The target was an aminoalkylphosphonic acid N-acetyltransferase from an unclassified member of the Bacteroidota, possibly a single domain of that protein. Its site combined a helix, bearing F116, H119, R120, L123 and S124, with loop residues including V113 and the stretch from K126 to S130. It offered greasy side chains, exposed backbone and a positive charge. All structures and binding outcomes described here were computed predictions, not measurements.

Target sequence: MVKEITSDEDIFKCREAFLDLRPHIEAAAYPAILKSMINDGFKVVFIERDGKAVSVAGFWSGYKLHRGNYIYIDDLNTLPDYRKNGYAGMIMDWIIAYANQNKIDQIHLDSGVMRFDAHRFYLSKKFIISSHHFVLGKKQ

Starting binder: MSEKSKKVKEVILKYARNPYEKDLALESFENELDFYGEGFDIYQLAYNIYFLTGNEELFRKLMEVGQ

Folding the sequences together gives this model.
């Protein structure tokens, strides 16, 4: 069952899955950072197994002139030992259903150019490749 | 389905090198058709299928549909 973060305990349960995806984030700083993001409108959903979140997604909602009402999925990760159990699919289906219920016009995300399994996954969920992501700066 | 869309499907079926690549190219095409409708951009589609598959001949044949 997909759950939404609603407490500090939920934030703690999601720690391993987010840090697996974002290893540059210091573990001690993670709870404050995530809590601050949630206070700013970031939403997190997760699947719990074995007393911890094993699959997580974090997303923003907003409005942009070219996207309308949109969701942007910032993070989507399943812990390595829990992959191939359909958890990412369940989370994506939950987000798509949430978007339909809230009359969201589009769901957007970026995926690394070498993330071939992820690309297949997004295509299976009816995504298109619509643009390229450009970044200026240094790798985190 | 328009003649453009039928031709795209025919080209994918003919020039995909294996079942995995065929499914990937068909999904890409069907998703763009659903999103944009019959006005989808064939050059965008050809490029995206090439990005996904690396199949140069399929890319060239799809580009020919757009002439």

Below, residues numbered above 100 belong to the target and the rest to the binder. On the binder's second helix, Y20 and L24 met R120, N31 hydrogen-bonded to the backbone of L123 and F127, and E32, F35 and Y36 lay against I128. On its third helix, Y47 touched H132, N48 hydrogen-bonded to the backbone of I129, and F51 and L52 covered nonpolar surface.

The first design, N31P+E32A+Y36F, loosened the predicted hold on the target relative to the starting binder. The model could not place it reliably, so its new contacts were unknown. Proline cannot reproduce the side-chain hydrogen bonds of N31 and tends to disrupt helices, a plausible cause, although two neighbors of I128 changed too.

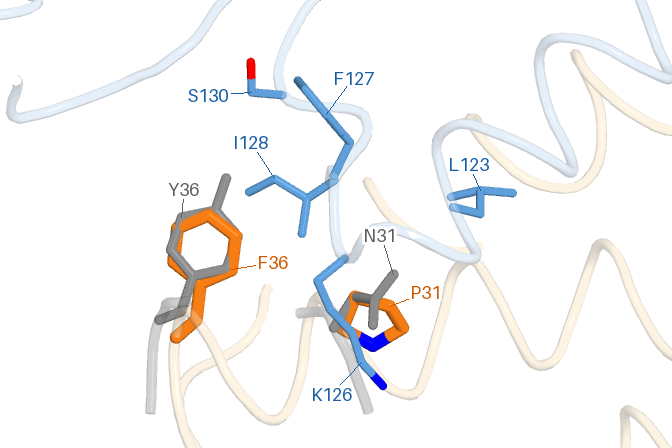
N31P and Y36F near target L123, K126, F127 and I128, with old side chains gray, new ones orange and target residues blue. Dashes in these pictures mark polar contacts in a single prediction; the description keeps to bonds found in a majority of the models.

Y20G+F51Y seemed to hurt predicted binding and left the binder's position uncertain. Glycine removed the side chain that had hydrogen-bonded to R120, while tyrosine added a hydroxyl to the ring lying against V113, H119 and I129. Their effects could not be separated.

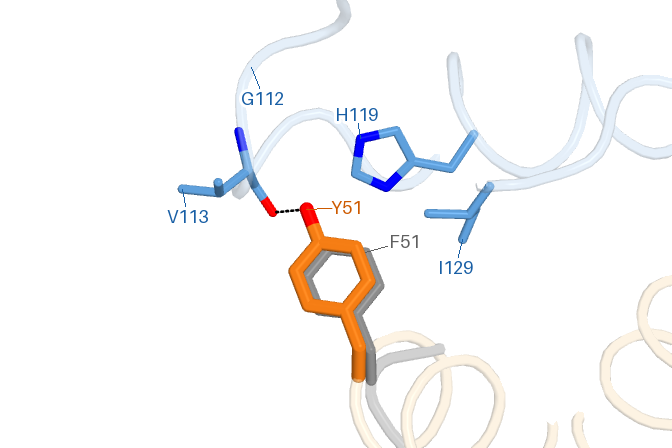
F51Y beside target G112, V113, H119 and I129.

With E32R+F51M, modelled binding moved downward, and no dependable arrangement emerged. The design reversed a charge beside I128 and exchanged the flat ring of F51 for a flexible chain, either of which might have spoiled the fit.

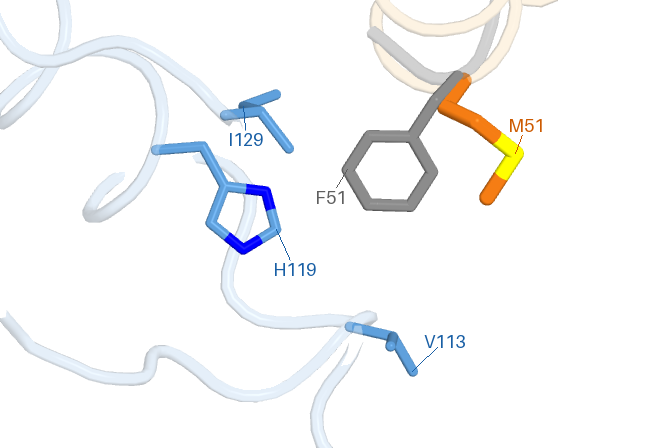
F51M near target V113, H119 and I129, with the variant laid onto the earlier design's pose.

When Y47H+F51T was introduced, the predicted complex was weaker and its geometry unresolved. Both replacements shrank side chains on the third helix. Threonine was probably too short to span V113, H119 and I129, though the change facing H132 may also have mattered.

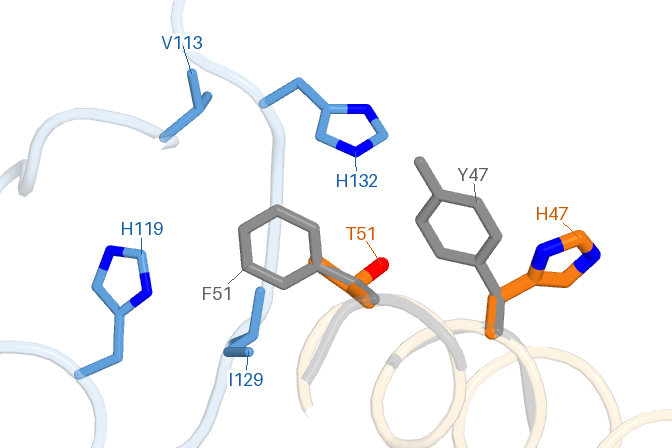
F51T and Y47H near target V113, H119, I129 and H132, with the variant laid onto the earlier design's pose.

L24I+F35V was a probable impairment in the model, again without a trustworthy placement. Isoleucine and valine branch close to the backbone, which suits helices less well, and valine offered I128 much less surface than phenylalanine had.

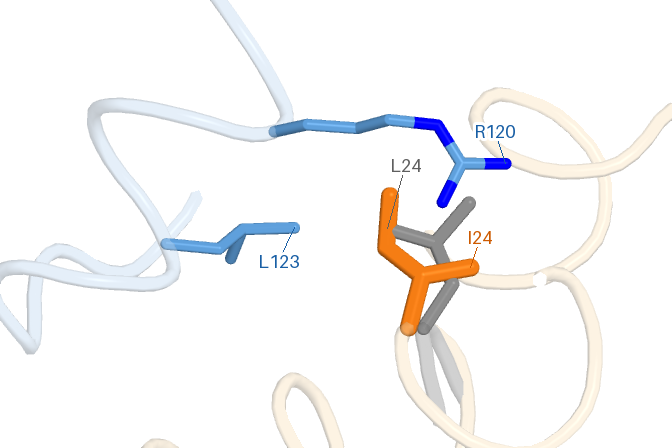
L24I beside target R120 and L123.

E27L+N48Q left the expected grip looser than that of the best design so far, still the starting binder. E27 had only grazed R120, L123 and S124, whereas N48 had bonded to the backbone of I129. Glutamine's extra carbon may have misplaced that amide, but the complex was too uncertain to tell.

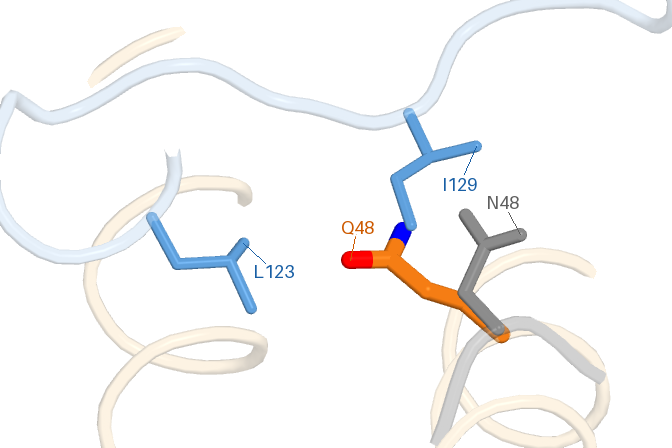
N48Q beside target L123 and I129.

L24M+E27M appeared to help predicted binding greatly and became the best design so far. On the second helix, M24 kept leucine's contact with R120 and also reached L123, while M27 settled against L123 and S124. Long, flexible, nonpolar chains apparently suited this face of the target helix, although the credit belonged to the pair.

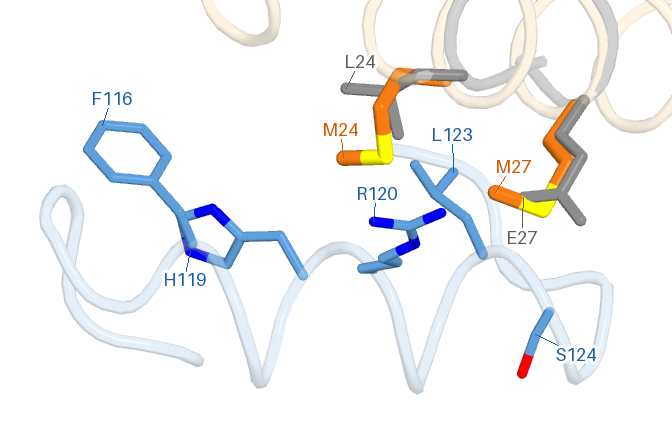
L24M and E27M facing target F116, H119, R120, L123 and S124.

On that background, D23E+F40K+F51Y moved computed binding upward and was carried forward. The longer E23 retained aspartate's salt bridge to R120 and also rested against that side chain. Y51 kept the ring's earlier contacts, reached F116 and hydrogen-bonded to the backbone of V113. Loop position 40 had no lasting target contact before or after, while the unchanged Q44 gained a hydrogen bond to the backbone of I129. No single replacement could be credited.

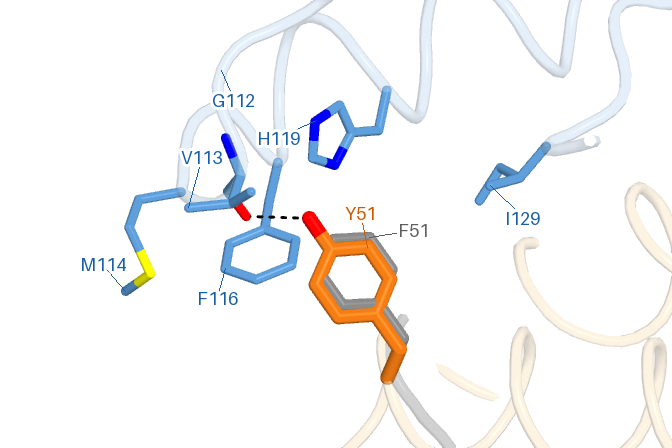
F51Y among target V113, F116, H119 and I129.

Once E23L+M27R+L52F was introduced, the predicted complex was far weaker and could not be positioned with confidence. Leucine could not form the salt bridge to R120, arginine brought charge beside L123, and phenylalanine may have crowded the space where L52 had met H119 and I129.

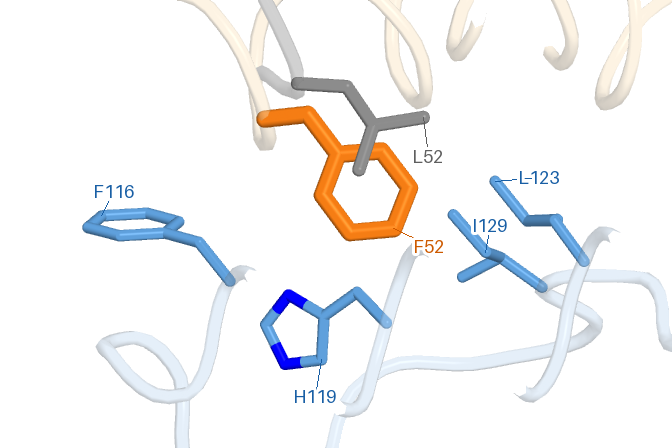
L52F near target F116, H119, L123 and I129.

Y50K+Y51F was a probable improvement by computation and became the best design so far. Restoring phenylalanine gave up the hydrogen bond to V113 and the contact with F116, but preserved contact with V113, H119 and I129. Position 50, on the third helix, made no persistent target contact as either residue. The contacts did not explain the gain, but they suggested that the hydroxyl at 51 was dispensable.

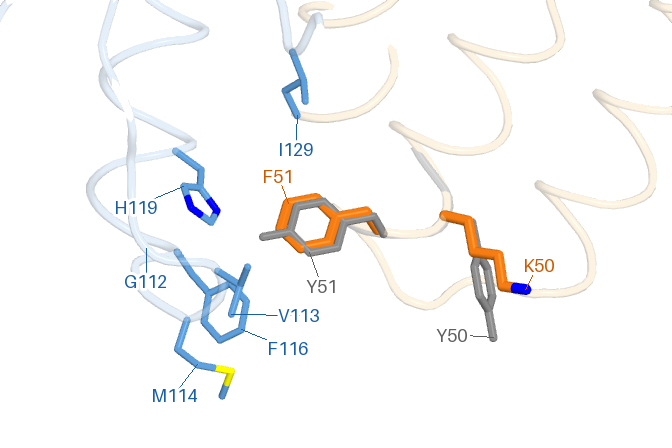
Y51F and Y50K near target V113, F116, H119 and I129.

M27I+Q44T+N48F left the modelled hold much looser, with no reliable binding arrangement. Q44 and N48 had both hydrogen-bonded to the backbone of I129. Threonine was probably too short to do so and phenylalanine lacked a polar group, while isoleucine shortened the reach toward L123 and S124.

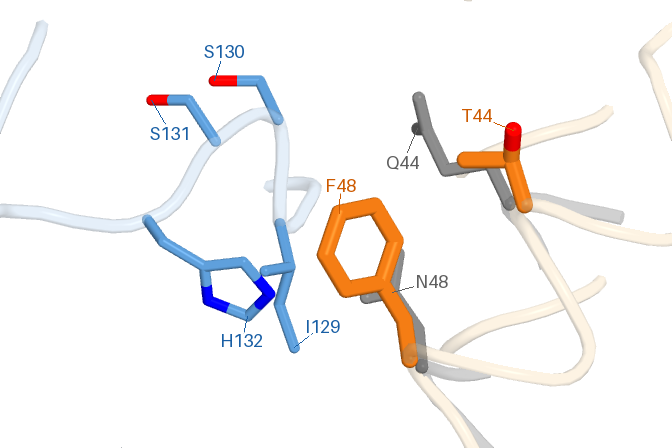
N48F and Q44T beside target I129, S130, S131 and H132.

Y20W+M27S+F51L seemed to hurt predicted binding severely. W20 lay against R120, which Y20 by then only brushed, and E23 regained close contact with it. However, S27 touched L123 without reaching S124, and L51 lost V113, H119 and I129, merely skimming H132. Added contact at R120 apparently could not offset these smaller side chains.

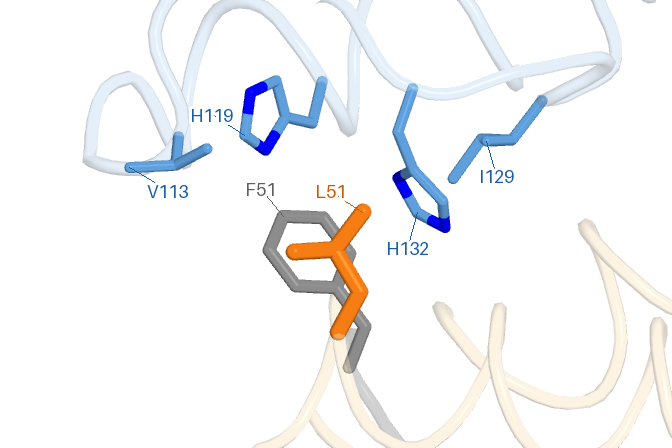
F51L near target V113, H119, I129 and H132.

After M27R+E32I, computed binding moved sharply downward. R27 still met L123 and S124, and I32 still met I128, so the contacts did not account for the loss. One possibility was repulsion between the new arginine and nearby R120, compounded by the removal of a negative charge from the binder.

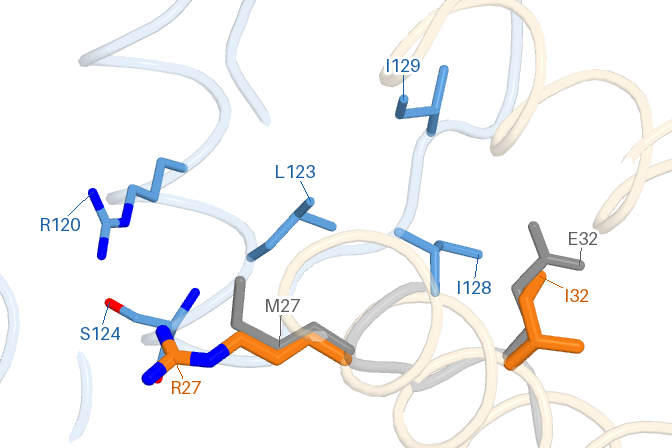
M27R and E32I facing target R120, L123, S124, I128 and I129.

With K22R+E32R in place, the complex was predicted to be much weaker. Position 22, on the second helix, stayed without a regular target contact. R32 made only glancing contact with I128, where glutamate had rested, and Q44 lost its hydrogen bond to I129. This pointed toward the charge reversal at 32, without isolating it.

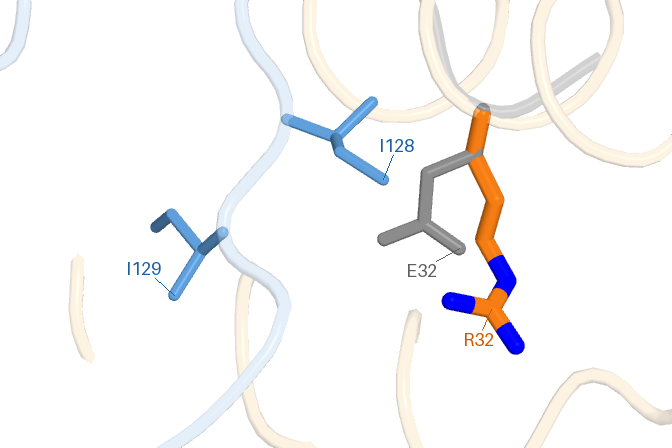
E32R beside target I128 and I129.

E23M+F35M+L52E was a probable major impairment, and the model found no convincing placement. It removed the charge paired with R120 and the ring against I128. It also put a carboxylate where leucine had covered L123 and I129, a likely costly setting for a group that prefers water.

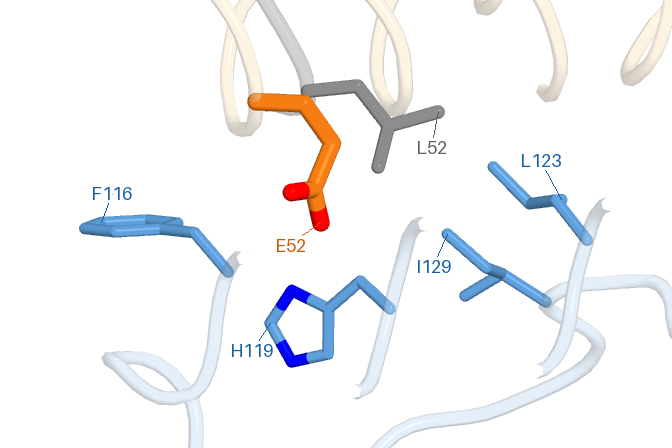
L52E near target F116, H119, L123 and I129, with the variant laid onto the earlier design's pose.

E23R+N48G+F51L left the predicted grip far looser and the binding geometry in doubt. Arginine set a like charge opposite R120, glycine erased the amide that had bonded to I129, and leucine replaced the ring against V113 and H119. Any of these could have contributed.

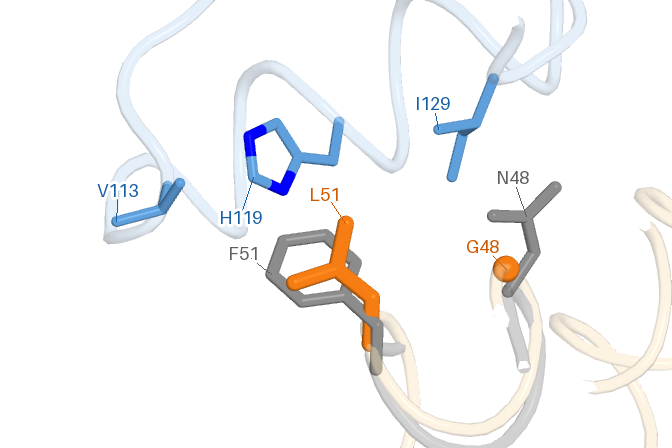
F51L and N48G near target V113, H119 and I129.

The overall best design was the one produced by Y50K+Y51F, which differed from the start by D23E+L24M+E27M+F40K+Y50K. Its interface was modelled confidently, and its predicted binding was far better than that of the starting binder.

Final binder: MSEKSKKVKEVILKYARNPYEKEMALMSFENELDFYGEGKDIYQLAYNIKFLTGNEELFRKLMEVGQ

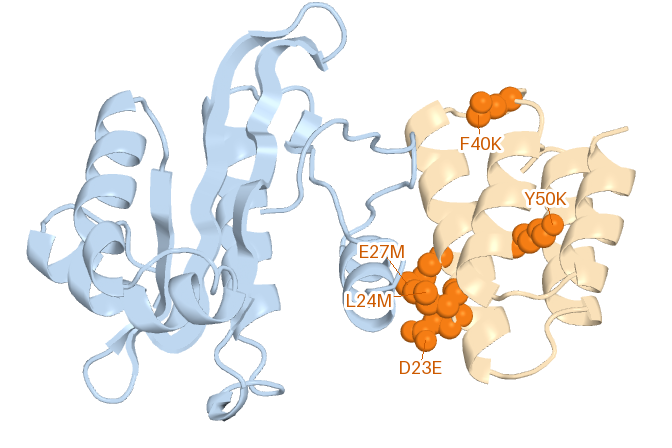
The whole final complex, with the target pale blue, the binder pale orange and side chains that differ from the start as orange spheres.

Although replacements always came in groups, the predictions favored a consistent pattern. Against the target helix, they favored an acidic residue at binder position 23 to pair with R120, and methionines at 24 and 27 to cover L123 and its neighbors. The target's exposed backbone was best met by amides: N31 for L123 and F127, and Q44 and N48 for I129. Nonpolar surface called for an aromatic ring at 51 against V113, H119 and I129, leucine at 52 against L123 and I129, and E32, F35 and Y36 around I128. The predictions disfavored designs that lost the acid at 23, placed arginine at 27 or 32, replaced the amides, gave up the ring at 35 or 51, or put a charged or bulkier residue at 52.